# Shaping a minibinder for an NlpC/P60 protein

A tryptophan in a loop gives a binder a lot to work with: a broad ring to lean against and a ring NH that can donate a hydrogen bond. One such residue sits on our target, an NlpC/P60 domain-containing protein, whose sequence here may cover just one domain.

The target sequence: MKKLESGREAKATAQRKIEKRIAEAEKLESALAKDEKERLARLERQAADAAQASWLGSGILDDIRGEATRQGGKAVAYATAQIGKPYQWGAEGPKTYDCSGLTSQAWISAGRGIPRTSQEQWKRLKHVAVEDMRPGDLVIYFDDASHVGMYVGDGTIVHAPRPGRTVTLAGAGSMPILGVVRPDA

The starting minibinder, 64 residues long: MDRKEEFANMFKKYIFDAKELVTAVEQMVDNGFSDDDLEELEEYVSEDKRKFYRRYVKEYKKKR

The two are predicted to dock like this:
């Protein structure tokens, strides 16, 4: 019996036990486990994908038919050109951005100044219904208006997500929408 | 919203992996967050990464 476990059962059972102990030890001692990093990222992606799928399943995207203005098109072009640049808290370009630094700088490049913070963008810009949004409009997220992305069409935003990430595309419904605001109303 | 509250909200709303947490700590320290603020923010970091957070804050401050 002991010899069977050292040979064949150890290969199947010990591998699973060893991997679990390593993951558990890294979780308790240090958050450097590669497998745990991938697991946590997968959980977040799954939640974002489920939120986007639910948002799309409402049919709302079929109602969103607005076209960019010339200014809005310029803002979208600017923001999209920043894809891949690092998130940095407090930054407004040209090398790094935070969420509202990206949107404010994009609109400045299009010839229109908007408030620097996402909360002030939510508070001061014209509110529009989600079904009326068009590329260049800003989608404000969470009940505290703590995050913002720019709508680029087809149910998609560009945004600077958070430290350790880069400017990227995401589903417009992938985070809880507070509302939509329009800089060039 | 003040900068401490902004980072607390990010830690509450997202699961930070190790790279993201390292980057967040570096950005907070580089922007002059106080030792008290950094210590207070620990409670919003996921429980499994709090020990790592404490160690990295100390190590990164030494490099400055």
């Amino acid at each position: 019996m002991k010899k069977l476990e050292s040979g064949r059962e150890a290969k199947a059972t010990a591998q699973r036990k060893i991997e679990k102990r390593i993951a558990e030890a890294e979780k308790l001692e240090s958050a450097l486990a590669k497998d745990e990093k991938e697991r946590l990222a997968r959980l977040e992606r799954q939640a974002a994908d489920a939120a986007q799928a639910s948002w799309l399943g409402s049919g709302i995207l079929d109602d969103i038919r607005g076209e960019a203005t010339r200014q809005g098109g310029k803002a979208v072009a600017y923001a999209t050109a920043q894809i891949g640049k690092p998130y940095q808290w407090g930054a407004e370009g040209p090398k790094t951005y935070d969420c509202s630094g990206l949107t404010s700088q994009a609109w400045i490049s299009a010839g229109r100044g908007i408030p620097r913070t996402s909360q002030e963008q939510w508070k001061r810009l014209k509110h529009v219904a989600v079904e009326d949004m068009r590329p260049g409009d800003l989608v404000i997220y969470f009940d505290d208006a703590s995050h913002v992305g720019m709508y680029v069409g087809d149910g998609t935003i560009v945004h600077a997500p958070r430290p350790g990430r880069t400017v990227t595309l995401a589903g417009a419904g992938s985070m809880p929408i507070l509302g939509v605001v329009r800089p060039d109303a | 919203m003040d900068r401490k509250e902004e980072f607390a909200n990010m830690f509450k709303k997202y699961i930070f992996d190790a790279k993201e947490l390292v980057t967040a700590v570096e950005q907070m320290v580089d922007n002059g967050f106080s030792d008290d603020d950094l210590e207070e923010l620990e409670e919003y970091v996921s429980e499994d990464k709090r020990k790592f957070y404490r160690r990295y804050v100390k190590e990164y401050k030494k490099k400055r």

Nothing here is measured in a lab: the structures are predicted, and each outcome is a computed judgment of the modelled interface. Each step makes one or two changes to the current lead, the best binder so far, and is compared with it. The first lead is the starting design, which has no reliable placement on the target.

## Step 1: D17L and K51V

The binder's Asp17, in a loop, becomes leucine, and its Lys51, in helix 4, becomes valine. Neither has dependable contacts to begin with.

The pair is computed to be unfavorable, and the starting design stays. The variant cannot be placed reliably either, so there is no structural explanation.

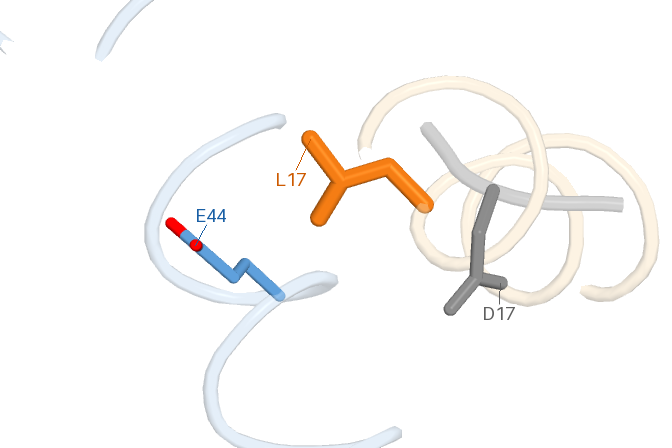
D17L near target Glu44, with the old binder laid onto the new pose, the old side chain in gray, the new one in orange and the target in blue. Dashes in these pictures mark polar contacts in a single prediction; only those that persist from model to model count as bonds in the text.

## Step 2: K13H and A18I

In the still unplaced binder, histidine replaces Lys13 in helix 1 and isoleucine replaces Ala18 in helix 2.

Predicted binding is greatly improved, and this becomes the current lead. A defined pose emerges: His13 rests against the target's Phe142 and hydrogen bonds to its Asp144, while Ile18 meets target Ala25 and Glu29. A polar ring plausibly suits neighbors that are aromatic and acidic, and isoleucine adds nonpolar surface, but the credit cannot be divided.

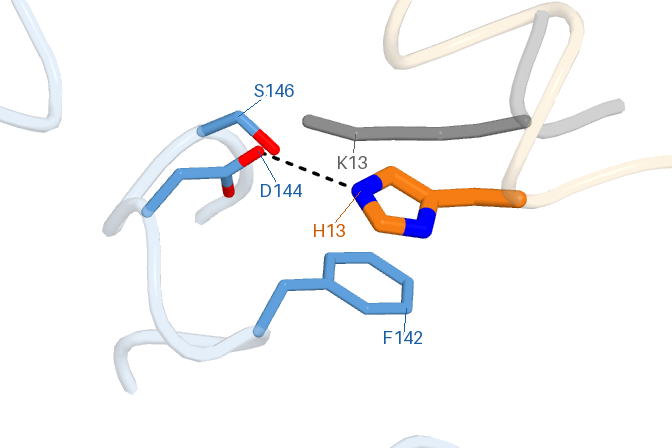
K13H with target Phe142, Asp144 and Ser146.

## Step 3: T23V

Thr23, in the binder's helix 2, lies against target Pro163 and Gly164. Valine keeps its branched shape while exchanging a hydroxyl for a methyl group.

The variant outperforms the lead in silico and replaces it. Val23 touches the same residues, so the gain probably comes from chemistry: a proline ring and a glycine offer no side-chain partner for a hydroxyl.

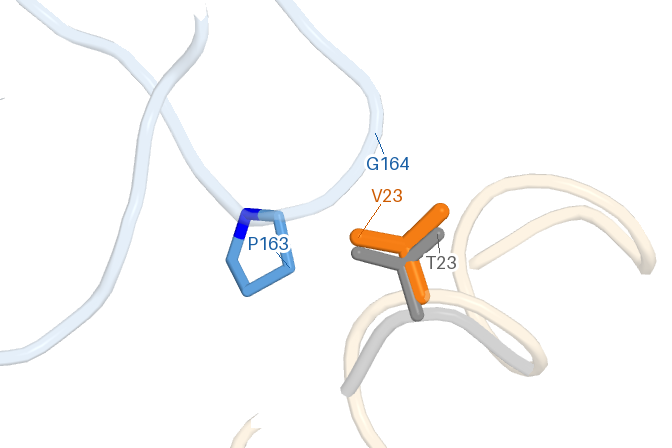
T23V beside target Pro163 and Gly164.

## Step 4: M10V and D48T

The binder's Met10 reaches from helix 1 to target Pro163, while its loop residue Asp48 has no consistent partner. They become valine and threonine, respectively.

Predicted binding falls sharply, and both changes are dropped. The binder no longer settles into a clear pose. Valine may be too short to reach the proline, and it is less suited to a helix, though the loop change could also be responsible.

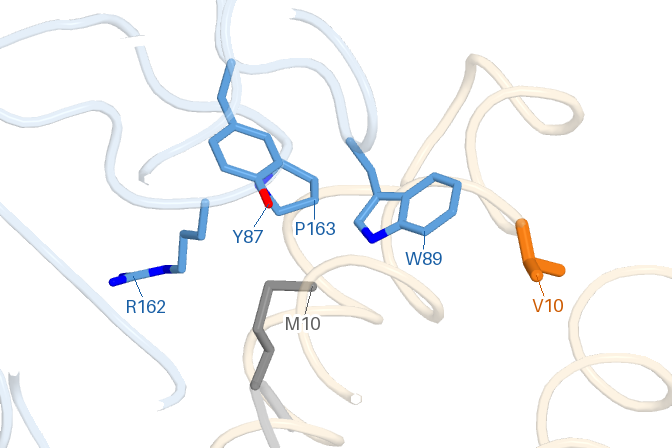
M10V laid onto the earlier design's pose, with target Tyr87, Trp89, Arg162 and Pro163.

## Step 5: F16W

Phe16, in a binder loop, presses against target Arg162 and Pro163. Tryptophan gives it a larger ring system.

This is computed to be strongly unfavorable, so phenylalanine stays. Trp16 keeps both neighbors, but the whole binder shifts. Its Glu6 and Phe33 lose target Trp89, and its Tyr14 loses target Phe142. Binder Phe7 gains contact with Pro163, while binder Arg3 ends up near the target's similarly charged Arg116. The larger ring seems to fit only at the expense of the surrounding interface.

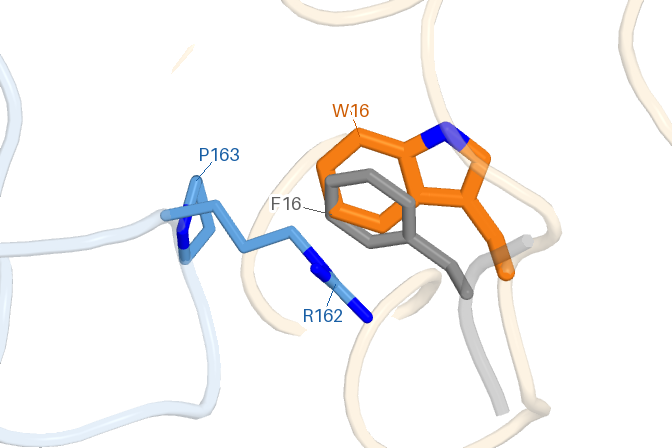
F16W with target Arg162 and Pro163.

## Step 6: V23A and Q27K

In the binder's helix 2, Val23 becomes alanine and Gln27 becomes lysine. The valine covers target Pro163 and Gly164. The glutamine hydrogen bonds to the backbone of target Tyr87 and Trp89 and touches Gln88 and Pro163.

The variant underperforms badly in silico and is set aside, with no dependable pose. Glutamine's amide can both donate and accept hydrogen bonds, whereas lysine's amine only donates. That may explain the loss, but this step cannot separate it from the trimming of Val23.

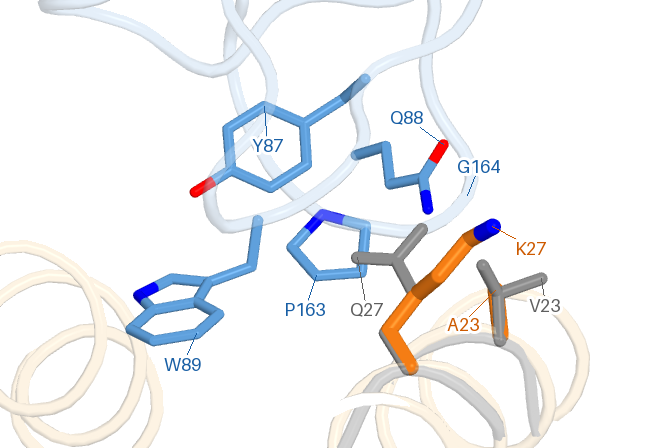
Q27K and V23A laid onto the earlier design's pose, with target Tyr87, Gln88, Trp89, Pro163 and Gly164.

## Step 7: E6V and H13K

On the binder's helix 1, Glu6 hydrogen bonds to target Trp89, and His13 engages target Phe142 and Asp144. Valine replaces the first, and lysine returns at the second.

Predicted binding is reduced, and the lead holds. Lys13 still meets Phe142, forms a salt bridge with Asp144 and hydrogen bonds to target Ser146, and binder Met10 picks up target Arg162. However, Val6 only grazes Trp89, and binder Phe33 loses it. The weaker hold on the tryptophan is a plausible cause, although neither change is isolated.

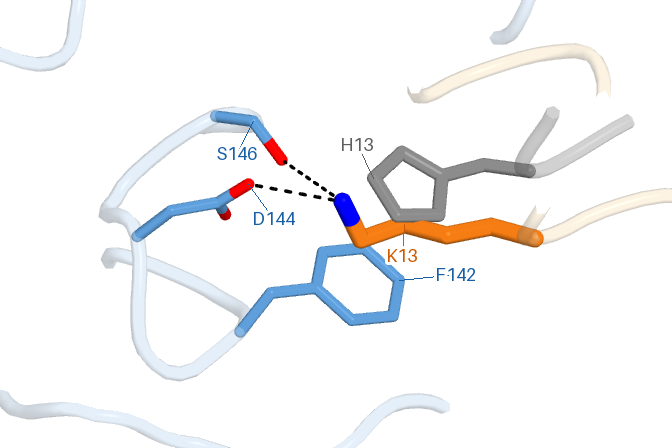
H13K with target Phe142, Asp144 and Ser146.

## Step 8: I15P

Ile15, a binder loop residue that leans on target Leu40, becomes proline.

Predicted binding is essentially unchanged, and the lead keeps isoleucine. Pro15 gives up Leu40 and just brushes target Glu44. Either the leucine contact is worth little, or proline's stiffer backbone makes up for it.

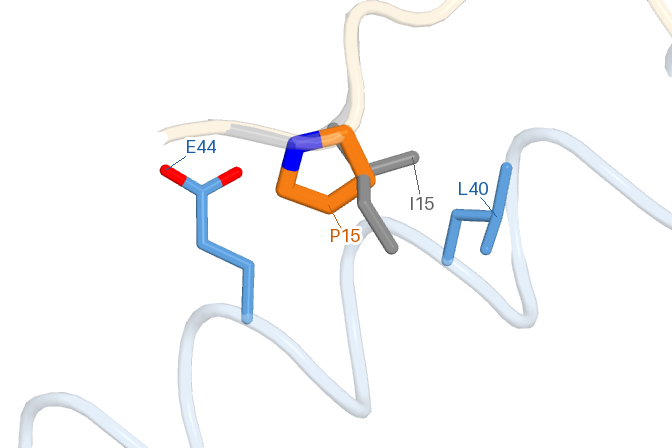
I15P near target Leu40 and Glu44, with the old binder laid onto the new pose.

## Step 9: E6R and E20D

Binder Glu6, the hydrogen-bond partner of target Trp89, becomes arginine. Glu20 in helix 2, which forms salt bridges with target Arg162 and Arg165 and touches Gly164, shortens to aspartate.

Together they are computed to be highly unfavorable and are discarded. No trustworthy pose remains. Arginine cannot accept the tryptophan's hydrogen bond, and aspartate has less reach toward the arginines, so either could contribute.

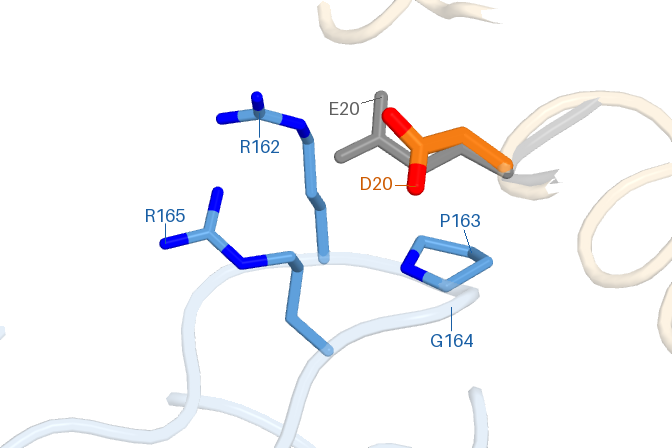
E20D laid onto the earlier design's pose, with target Arg162, Pro163, Gly164 and Arg165.

## Step 10: K19E

Lys19, in the binder's helix 2, makes only glancing contact with target Gly164. Glutamate reverses its charge.

The variant outperforms the current lead by a wide margin in silico and takes over. Glu19 lies against target Lys37 and forms a salt bridge with it, and binder Asp17 now touches that lysine too. The likely reason is that a potential repulsion has become an attraction, tying the binder to a target helix.

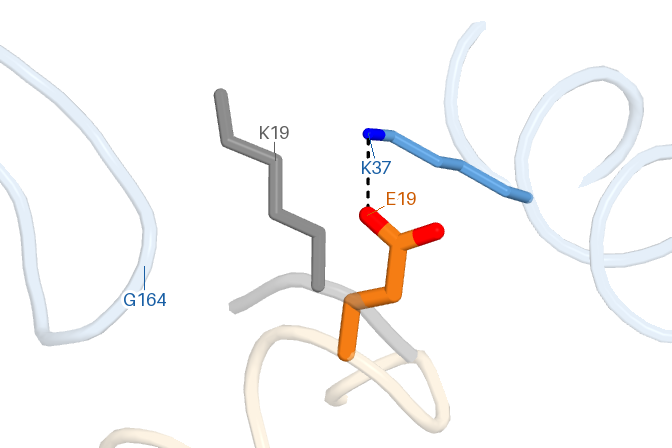
K19E with target Lys37 and Gly164.

## Step 11: D48Q

In the current lead, the binder's loop residue Asp48 sits near another negative charge, target Glu36. Glutamine makes the position neutral.

Predicted binding is greatly reduced, and aspartate stays. The variant cannot be placed with confidence, which the contacts do not explain, since removing a repulsion ought to help. Step 4 also loses its pose with Asp48 replaced, so perhaps this residue supports the shape of the binder's own loop.

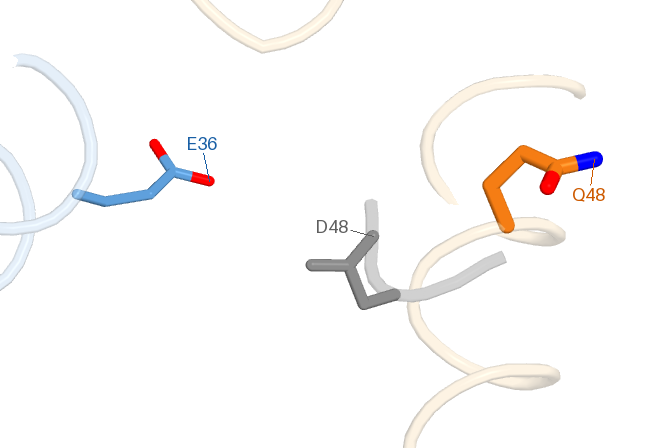
D48Q laid onto the earlier design's pose, with target Glu36.

## Step 12: E19M and E20D

Methionine replaces binder Glu19, the salt-bridge partner of target Lys37. Aspartate replaces binder Glu20, which here pairs with target Arg162 and touches Gly164 and Arg165.

This combination underperforms severely in silico and is not kept. Its pose is uncertain. Removing one charge and pulling back the next may loosen helix 2 from the target's basic residues.

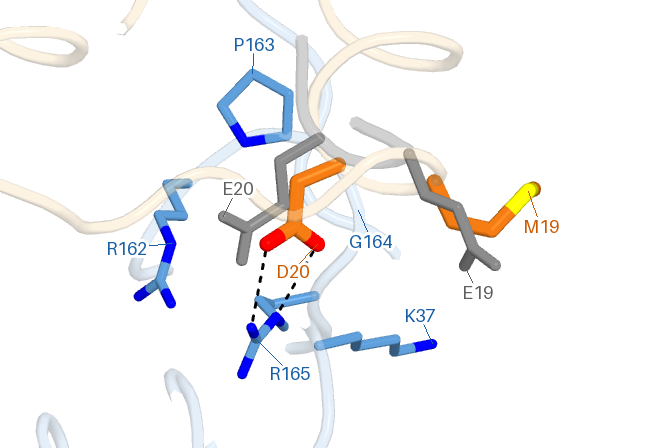
E20D and E19M with target Lys37, Arg162, Pro163, Gly164 and Arg165.

## Step 13: N9A and I15P

Asn9, in the binder's helix 1, hydrogen bonds to target Asp144 and becomes alanine. Binder Ile15, resting on target Leu40, again becomes proline.

The pair is computed to be favorable, and both changes carry forward. Ala9 only skims target Asp144 and Ser146, and Pro15 has no lasting contact, so new contacts do not account for the gain. Alanine may steady the helix and proline the loop. Proline alone makes little difference in step 8, which hints at alanine, but that comparison uses an earlier lead.

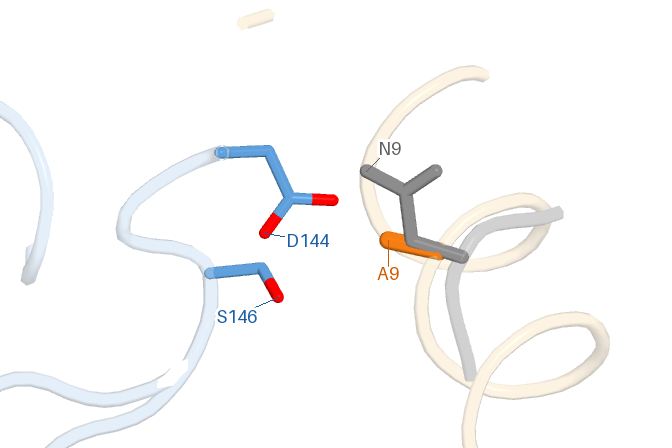
N9A beside target Asp144 and Ser146.

## Step 14: V23A

Binder Val23, still against target Pro163 and Gly164, is trimmed to alanine, this time alone.

Predicted binding stays about level, and valine remains. Ala23 keeps Pro163 but loses Gly164, while binder Glu20 gains packing against target Arg162. Alongside step 3, this suggests that nonpolar character matters more than size here. It also makes Q27K the likelier cause of the loss in step 6, though the lead has since changed.

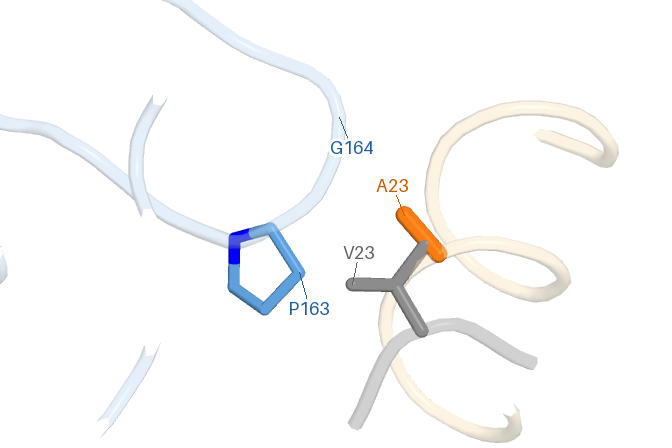
V23A beside target Pro163 and Gly164.

## Step 15: H13R

Arginine replaces binder His13, which lies on target Phe142 and hydrogen bonds to Asp144.

The change is computed to be roughly neutral and is not adopted. Arg13 retains Phe142, forms a salt bridge with Asp144 and hydrogen bonds to target Ser146. Elsewhere, binder Phe7 gains target Pro163 and binder Glu20 gains Gly164, but binder Met1 loses target Gln119, and binder Tyr14 trades Phe142 for target Glu44. The gains and losses appear to cancel.

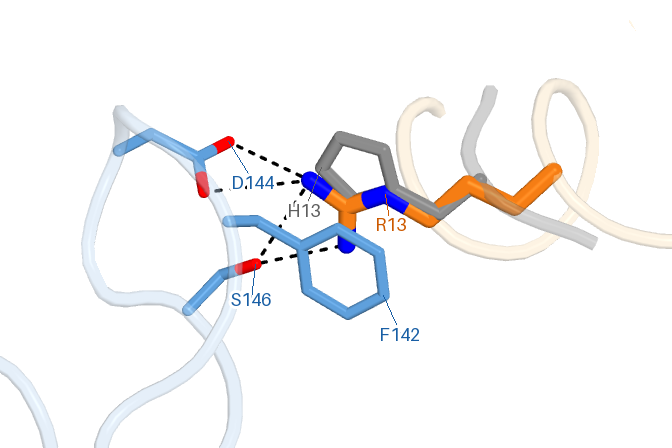
H13R with target Phe142, Asp144 and Ser146.

## Step 16: E19M and E20D

The changes from step 12 return on a lead carrying Ala9 and Pro15. Beforehand, binder Glu19 pairs with target Lys37, and binder Glu20 with target Arg162 and Arg165.

The variant underperforms in silico, so both glutamates stay. This time a pose survives: Asp20 keeps its salt bridges, while Met19 finds no regular partner. That points toward the lost Lys37 pairing, without ruling out a cost from the shorter acid.

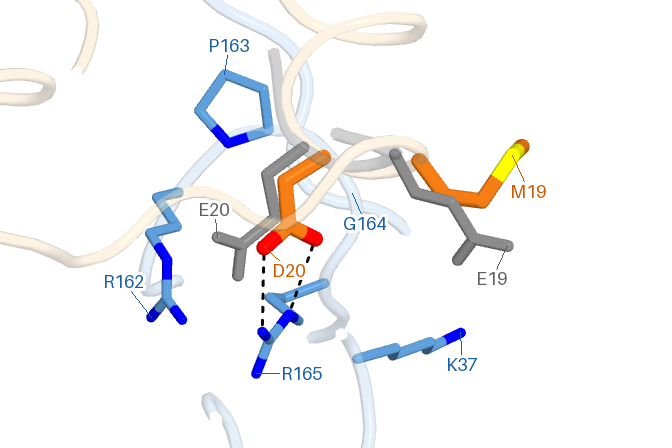
E20D and E19M among target Lys37, Arg162, Pro163, Gly164 and Arg165.

## Step 17: Y14F and E59K

The binder's loop residue Tyr14, nestled against target Phe142, Arg162 and Met175, becomes phenylalanine. Its Glu59, in helix 4 and without a stable target contact, becomes lysine.

There is little change in predicted binding, and the lead stands. Phe14 keeps the same neighbors and adds target His147, while Lys59 remains unengaged. Binder His13 and Pro15 gain packing with target Asp144 and Glu44, respectively. The ring at position 14 seems to matter more than its hydroxyl.

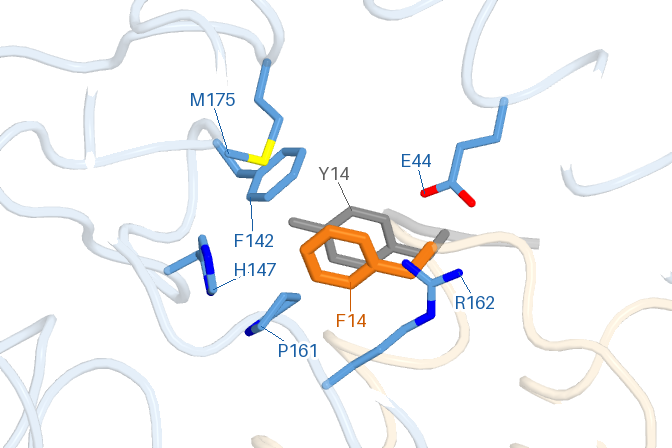
Y14F with target Glu44, Phe142, His147, Pro161, Arg162 and Met175.

## Step 18: M1L and R3N

The binder's Met1 touches target Gln119, Asp144 and Ser146, and its Arg3, in helix 1, lies against target Trp89. They become leucine and asparagine.

Predicted binding is much reduced, and neither change is kept. Leu1 retains only Gln119. Asn3 still touches Trp89 and adds a backbone hydrogen bond to it, but binder Glu6 loses its own bond to that tryptophan. It instead meets target Cys99 and Ser100, close to the negative charge of Asp98. Binder Tyr14 also loses target Phe142, and binder Gln27 loses Pro163. This wider rearrangement probably outweighs the new bond, whichever change drives it.

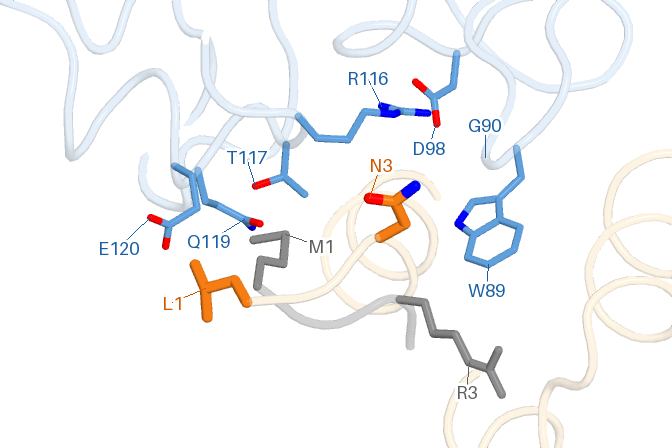
R3N and M1L near target Trp89, Asp98, Arg116 and Gln119, with the old binder laid onto the new pose.

## The final design: N9A, K13H, I15P, A18I, K19E and T23V

The best design overall is the lead from step 13: MDRKEEFAAMFKHYPFDIEELVVAVEQMVDNGFSDDDLEELEEYVSEDKRKFYRRYVKEYKKKR

It far outperforms the starting design in silico, and its interface is predicted with confidence.

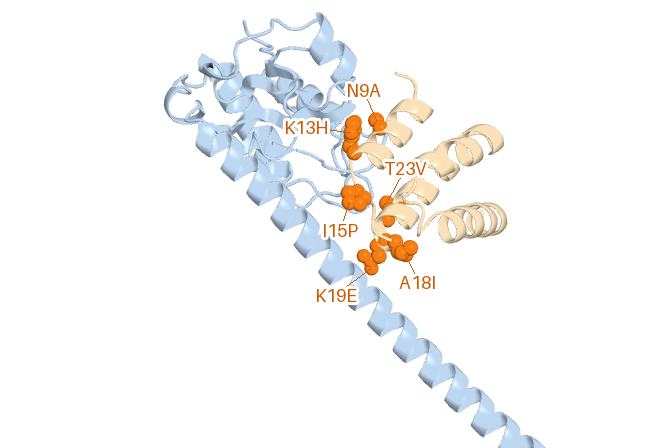
The final complex, with the target in pale blue, the binder in pale orange and side chains that differ from the start as orange spheres.

## What this target wants

The predictions favor acidic side chains facing the target's basic ones. Binder Glu19 opposite target Lys37 is the clearest case, and binder Glu20 pairs with target Arg162 and Arg165.

Around target Pro163, they favor a nonpolar cover made of binder Met10, Phe16, Val23 and Ala24. Position 23 accepts valine or alanine, and position 16 prefers phenylalanine to the bulkier tryptophan. Near target Phe142 and Asp144, histidine or arginine suits binder position 13, offering both packing and a polar bond, and tyrosine or phenylalanine suits position 14.

Target Trp89 is held by binder Arg3, Phe7 and Asn31, with a hydrogen bond from Glu6 and backbone bonds from Gln27, while binder Met1 reaches target Gln119. The predictions favor leaving this arrangement intact, although the evidence comes mostly from paired changes. They also favor binder Ala9 and Pro15 together, despite their sparse contacts.

On the binder, the computed results argue against lysine at 19, threonine at 23, extra bulk at 16 and replacing Asp48, whose value is not apparent from its contacts. Above all, they favor changes that preserve the rest of the interface, since a new bond brings no predicted gain here when established contacts are lost along the way.